# Editing a minibinder against an Alcaligenaceae endoribonuclease

The target is an endoribonuclease from Alcaligenaceae.

Target sequence: MSAPLTVTLPGAVHSLPFSPALVWGGLVFVSGQVGKHPVSDAFAEDIDAQTRQTLSNIKALLEAAGTSLDKALRMTIYMTDMQNEFAAMNAVFKEFFHGALPARSTVGISHLAKPGLKIEIDLVAYKD

Starting binder: MTFEEAVKEKALSVSREELEDGSIAFVAEFLDEVNDLIYTYKLIELPDGTVDVSFVGRRPASDQ

Predicted structure:
């Protein structure tokens, strides 16, 4: 049985104590991604742009792992203001899925790692 | 600092492409020192302020 393969995004911070994604046994485990631009620490203020950037980062990470968004199996969405922003987040989410939909939970939380972050998403996907 | 400047600061190499719709793409290489790999990504700054990121490929950082 092969050891898991680590996959990274552009500008990854090597000092953090986790892998961006791991590929093992036909599965891809993706650490929580947030709406930060690749390479920089910049992020938009609004939920629409943060959701779009989060899903774009996930898409790129899945591509680097040899799979795609439409092979996502299980996703968990963490939001700091779910009650007010759920509908806007959901509208953007729909833009990224054109076929099979993942199993999904969405939950409200008090805080994310940096002030101003509104959304974080982790997932498991499969690859052929 | 612009997005282009941020990419040039962090990447091993950057090439700039003009796409058919007039937007600018950056194809850039990034070192993953922990795994001794070089990743290539295509990055497009979009009008809404997001950055479209696409995986292009990866290769060993060391020749074999």
């Amino acid at each position: 049985m092969s050891a898991p393969l680590t996959v990274t995004l552009p500008g990854a911070v090597h000092s953090l104590p986790f892998s961006p994604a791991l590929v093992w046994g036909g599965l891809v485990f993706v650490s929580g991604q947030v709406g930060k631009h690749p390479v920089s620490d910049a992020f938009a203020e609004d939920i629409d742009a943060q959701t779009r950037q989060t899903l774009s980062n996930i898409k790129a990470l899945l591509e680097a792992a040899g799979t795609s968004l439409d092979k996502a199996l299980r996703m968990t969405i963490y939001m700091t203001d779910m009650q007010n922003e759920f509908a806007a987040m959901n509208a953007v989410f729909k833009e990224f899925f054109h076929g099979a939909l993942p199993a999904r939970s969405t939950v409200g939380i008090s805080h994310l790692a940096k002030p101003g972050l509104k959304i974080e998403i982790d997932l498991v996907a499969y690859k052929d | 600092m612009t997005f282009e400047e941020a990419v040039k600061e962090k990447a091993l190499s950057v090439s700039r492409e003009e796409l058919e719709d007039g937007s600018i793409a950056f194809v850039a290489e990034f070192l993953d020192e922990v795994n001794d790999l070089i990743y290539t990504y295509k990055l497009i700054e979009l009008p809404d302020g997001t950055v479209d990121v696409s995986f292009v490929g990866r290769r060993p950082a060391s020749d074999q």

All structures and effects on binding described here are computed predictions, not measurements.

## 1. V53I

What does lengthening the binder's V53, on strand 4, to isoleucine do?

Prediction: Predicted affinity is about the same, so the starting binder remains the working design. Isoleucine keeps valine's contacts with target P10 and A60, reaches P38 and adds a backbone hydrogen bond to S56. The site seems to accept either branched hydrophobic residue.

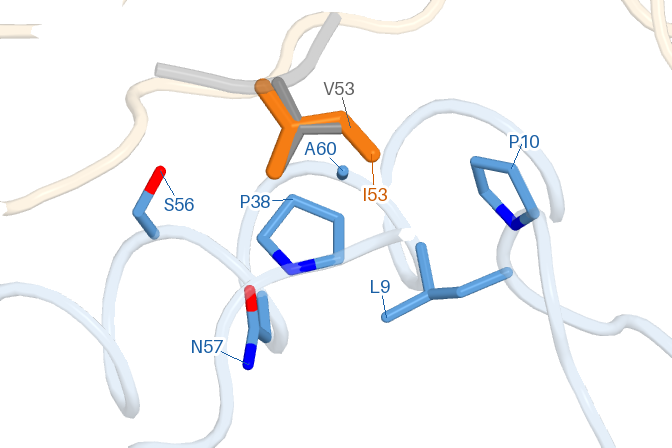
V53I near target P10, P38 and A60, with the old side chain gray, the new one orange and target residues blue. Dashes in these pictures mark polar contacts in a single prediction; the text follows the consensus of the predictions, so the two can differ.

## 2. A6M, L31A, V53D, F55L

How does the binder fare with these edits to helix 1 and strands 2 and 4?

Prediction: The candidate comes out far behind in the prediction and has no reliable modelled placement. Binder A6 and L31 make only marginal contact beforehand. V53D puts a charge where valine meets nonpolar target P10 and A60, while F55L removes the ring lying against target E63 and A64. Either could be costly, but their effects cannot be separated.

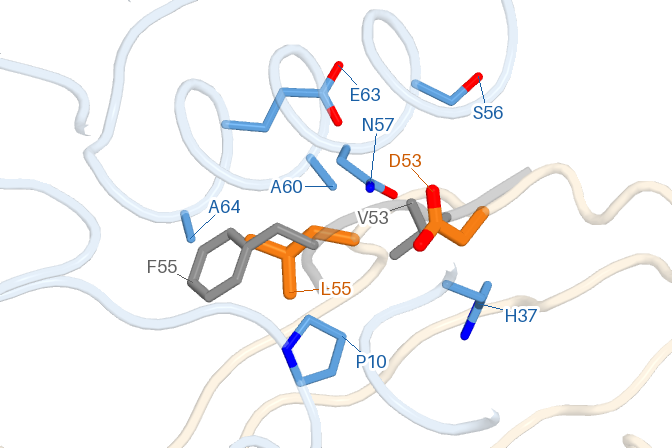
V53D and F55L with target P10, A60, E63 and A64.

## 3. F30Y, N35S, L43F, V51L

What follows from three larger side chains on the strands and a smaller one in a loop?

Prediction: The candidate finishes roughly level in the prediction and is not kept. Binder F43 adds target P10 and V39 to the P38 contact that leucine makes. However, Y30 loses target V39, L51 loses P38, and S35 gives up a faint touch on T6. Gains and losses may offset each other.

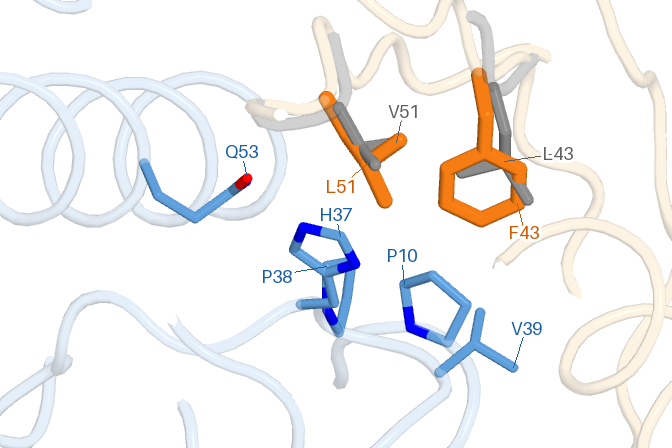
V51L and L43F with target P10, H37, P38 and V39.

## 4. V7L, F55L, R58Q, S62D

What happens when a helix 1 edit accompanies three near the binder's C-terminus?

Prediction: Predicted affinity is far lower. Binder L7 still meets target V39, and position 62 has no lasting contact as either residue. L55 keeps target A64 but loses E63, and Q58 lacks arginine's hydrogen bond to the A64 backbone. A looser hold on this end of the target helix is a plausible cause, though no edit is isolated.

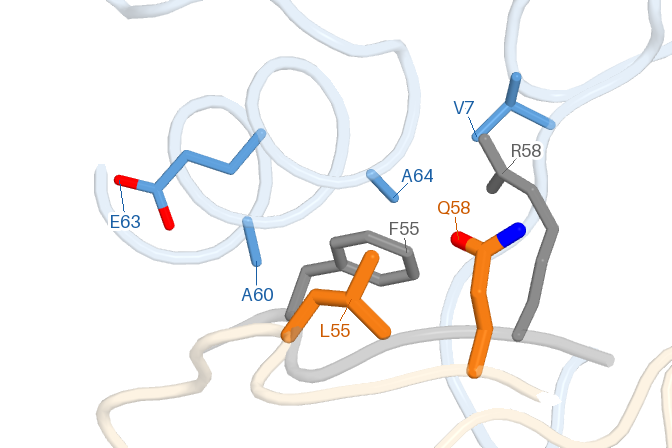
F55L and R58Q with target A60, E63 and A64.

## 5. G49S

Does it matter if the binder's G49, at the start of strand 4, gains a side chain?

Prediction: Predicted affinity is essentially unchanged, and glycine stays. Both residues hydrogen-bond to target H37 through their backbone, which probably explains why a small side chain makes little difference.

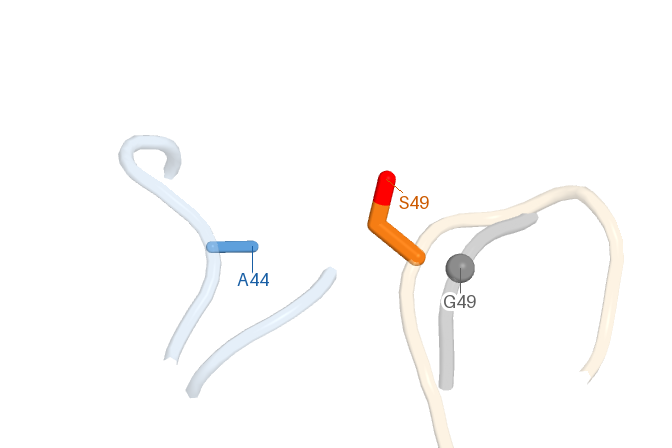
G49S with target A44.

## 6. Y41W

What is the effect of exchanging tyrosine for tryptophan on the binder's strand 3?

Prediction: The candidate comes out ahead in the prediction and becomes the working design. Tyrosine rests against target L9 and P10 and hydrogen-bonds to the T8 backbone. Tryptophan gives up that bond, keeps L9 and P10, and extends to A60 and A64. Its broader ring bridges the target's loop and helix, and covering this nonpolar surface appears to be worth more than the lost bond.

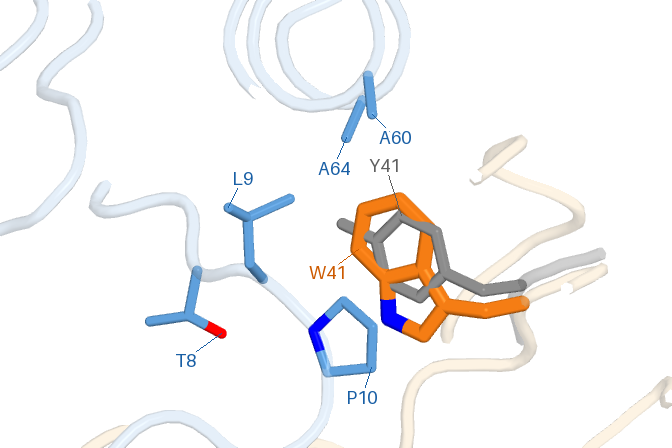
Y41W with target T8, L9, P10, A60 and A64.

## 7. F30T, Y39T, V53H, F55L

How does the working design, now carrying W41, respond to these strand edits?

Prediction: This candidate falls far behind in the prediction. Binder F30 covers target P10 and V39, whereas threonine only brushes P10. Binder T39 loses tyrosine's light contact with target T6 to T8, and L55 again loses E63. H53 keeps valine's partners and adds target N57, but W41 loses A60. Removing aromatic rings probably leaves the nonpolar surface poorly covered, although the polar histidine may contribute.

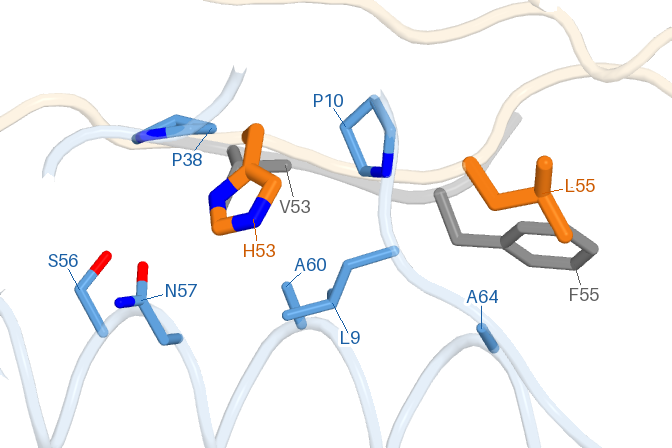
V53H and F55L with target P10, P38, N57, A60 and A64.

## 8. D48Y

What does an aromatic ring do in place of the binder's loop residue D48?

Prediction: Predicted affinity is lower, so aspartate stays. D48 forms a salt bridge with target R52 in the starting complex, though it only grazes R52 in the working design. Tyrosine merely skims target A49. Losing a negative charge near the arginine may explain the drop, but such faint contacts leave this uncertain.

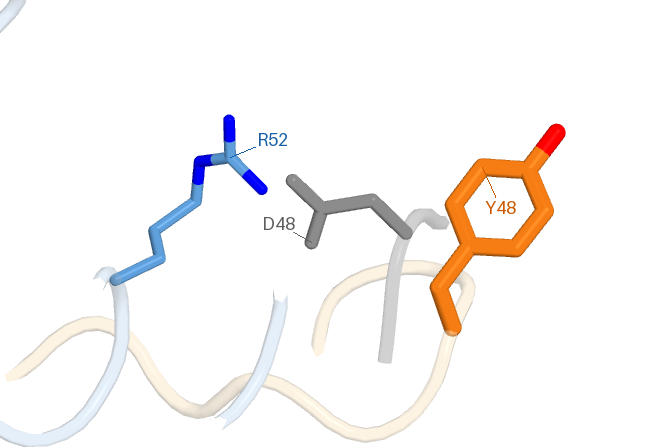
D48Y with target R52.

## 9. R58Q

What happens when the binder's R58, on strand 4, alone becomes glutamine?

Prediction: The edit puts the candidate behind in the prediction. Arginine hydrogen-bonds to the backbone of target A64, which the shorter, neutral glutamine hardly reaches. A long, positive side chain likely suits the exposed carbonyls at the end of a helix. New contacts from binder Y39 to target A64 and binder T50 to target A49 do not compensate. This edit may therefore account for part of candidate 4's loss.

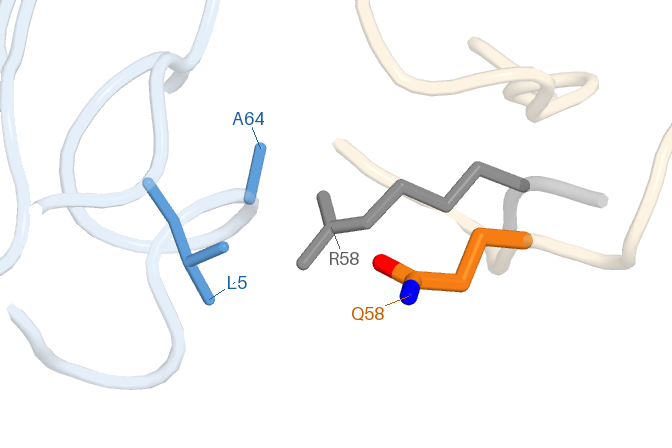
R58Q with target L5 and A64.

## 10. V53I

How does isoleucine at binder position 53 fare with W41 present?

Prediction: Again there is no appreciable change in predicted affinity, and valine stays. Both side chains touch target P10, P38 and A60, so the extra carbon finds no new partner.

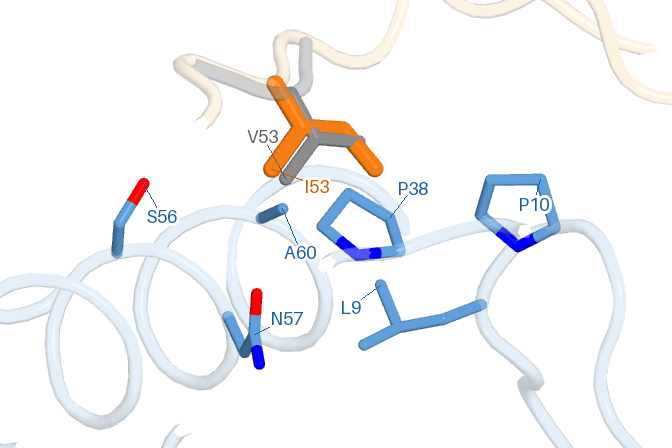
V53I with target P10, P38 and A60.

## 11. V7Q, L43M, V51Q, D52N

What comes of these edits to helix 1 and strands 3 and 4?

Prediction: Predicted affinity drops sharply, and the binder's position on the target becomes uncertain. In the working design, binder V7 sits against target V39, and V51 against H37 and P38, while L43 and D52 make only slight contact. Placing polar glutamines on this largely nonpolar loop is a likely cause, though the edits are not tested separately.

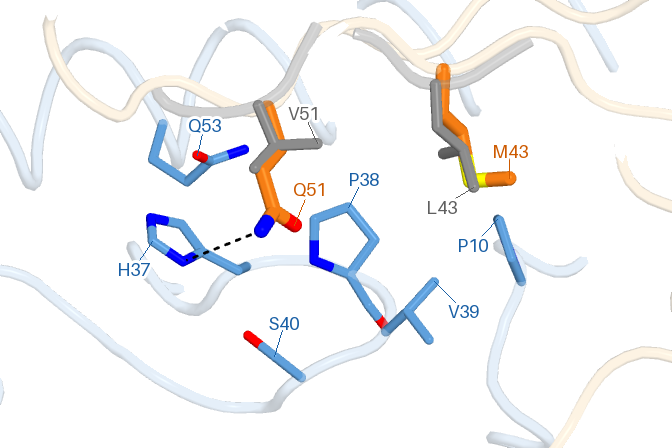
V51Q and L43M with target H37, P38, V39 and Q53.

## 12. W41I, D48Q, T50E, R58F

How does the binder respond to edits on strands 3 and 4 and the loop between them?

Prediction: The candidate ends up far behind in the prediction, without a dependable modelled complex. Isoleucine is probably too small to span target L9, P10, A60 and A64 as W41 does. Phenylalanine cannot supply R58's side-chain hydrogen bond to target A64. D48Q removes a negative charge near target R52 while T50E adds one, leaving their net effect unclear.

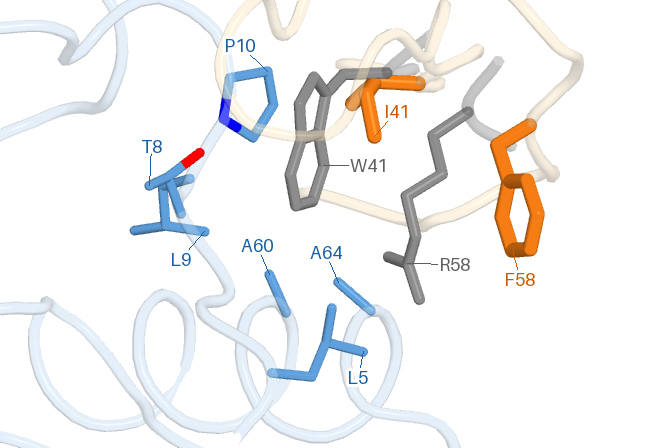
W41I and R58F with target L9, P10, A60 and A64.

## 13. F3Y, V7L, V53I, F55Y

What results from slightly enlarging side chains on helix 1 and strand 4?

Prediction: Predicted affinity is higher, and this candidate becomes the working design. Binder F3 only skims target P38 to S40, whereas Y3 hydrogen-bonds to the P38 backbone and rests against S40. L7, I53 and Y55 keep their predecessors' partners. Elsewhere, binder T50 gains target A49, binder A6 loses target S40, and binder K10 loses its hydrogen bond to target V39.

The new hydroxyl at position 3 is a plausible source of the gain, and V53I alone made little difference, but no single edit can be credited.

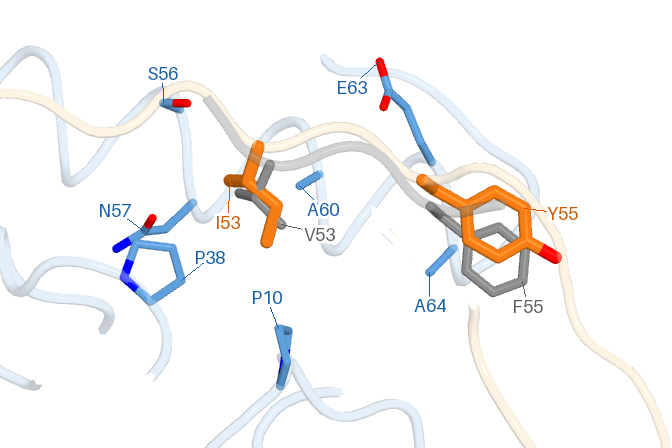
V53I and F55Y with target P10, P38, A60, E63 and A64.

## 14. L7N, K10R, F30W, Y55M

How does the new working design take these edits to helix 1 and strands 2 and 4?

Prediction: It falls far behind in the prediction, and no trustworthy binding arrangement emerges. Binder L7, K10 and F30 all surround target V39, so this group is altered at once, with polar asparagine replacing leucine and a bulkier ring at position 30. Y55M also removes the ring beside target E63 and A64. Any of these could contribute.

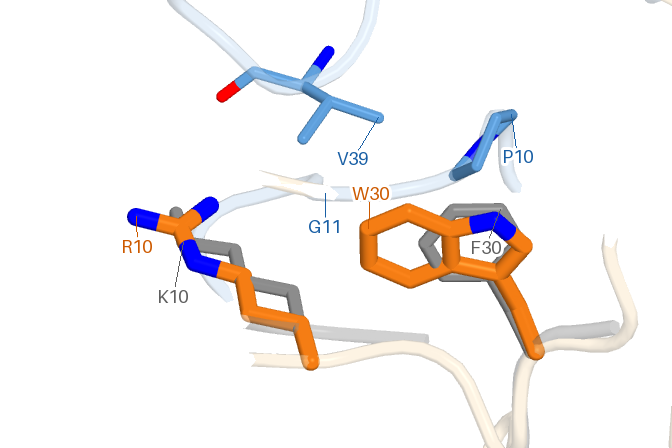
F30W and K10R, overlaid on the working design's pose, with target P10, G11 and V39.

## 15. Y3E, K10R, F30M, L43I

What is the result of editing helix 1 together with strands 2 and 3?

Prediction: Predicted affinity is lower. Binder E3 trades tyrosine's hydrogen bond to target P38 for bonds to V39 and S40, and R10 also bonds to the V39 backbone. Meanwhile, M30 loses target V39, and I43 loses P38 and only brushes V39. The added polar contacts apparently fail to make up for poorer nonpolar packing, though individual effects are unresolved.

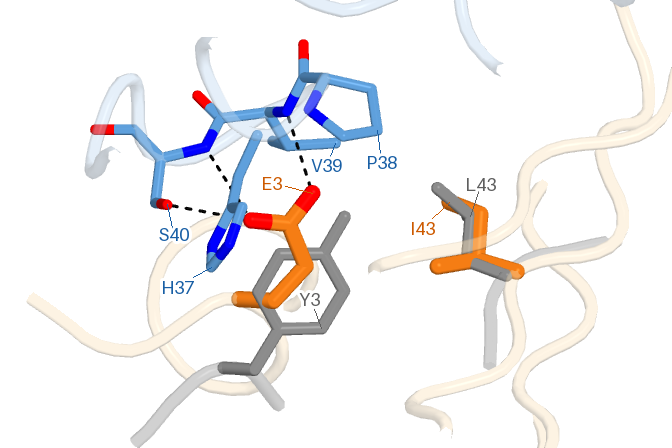
Y3E and L43I with target P38, V39 and S40.

## 16. T2S

Does trimming the binder's T2, just before helix 1, to serine matter?

Prediction: The two designs come out about even in the prediction, and threonine stays. Neither residue makes lasting contact with the target, consistent with a position outside the interface.

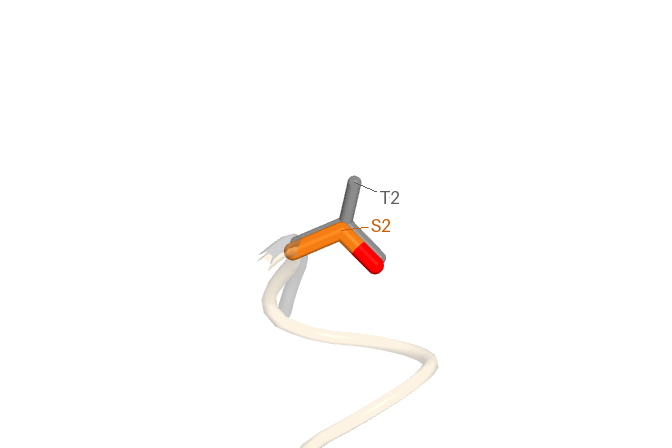
T2S, with no target residue near enough to be drawn.

## The final design and what the target wants

The best design is candidate 13, carrying F3Y, V7L, Y41W, V53I and F55Y. Its predicted affinity is far higher than the starting binder's, and its interface is modelled with confidence.

Final binder: MTYEEALKEKALSVSREELEDGSIAFVAEFLDEVNDLIYTWKLIELPDGTVDISYVGRRPASDQ

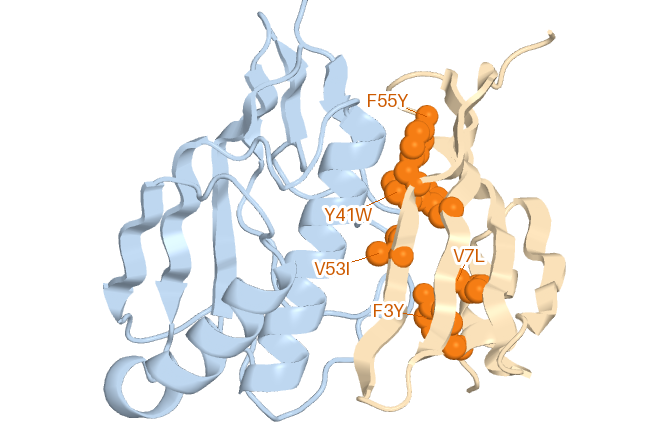
The final complex, with the target pale blue, the binder pale orange and side chains that differ from the start as orange spheres.

The predictions favor a hydrophobic center. Tryptophan at binder position 41, spanning target L9, P10, A60 and A64, is the only edit that improves the prediction on its own. Beside it, position 53 accepts valine or isoleucine.

Along the target's H37 to S40 loop, the favored design uses nonpolar L7, F30, L43 and V51, with K10 against target V39 and Y3 bonding to the target's P38 backbone. Binder G49 and V51 add backbone hydrogen bonds to target H37 and Q53.

Along the target helix, the predictions favor binder D48 near target R52, binder R58 at the target's A64 backbone, and an aromatic ring at position 55 against target E63 and A64. Every candidate lacking that ring falls far behind, though always with other edits present.

The predictions argue against giving up the charged side chains at binder positions 48 and 58. Less directly, they also disfavor shrinking the aromatic residues at 30, 41 and 55, or placing polar side chains at 7, 51 and 53.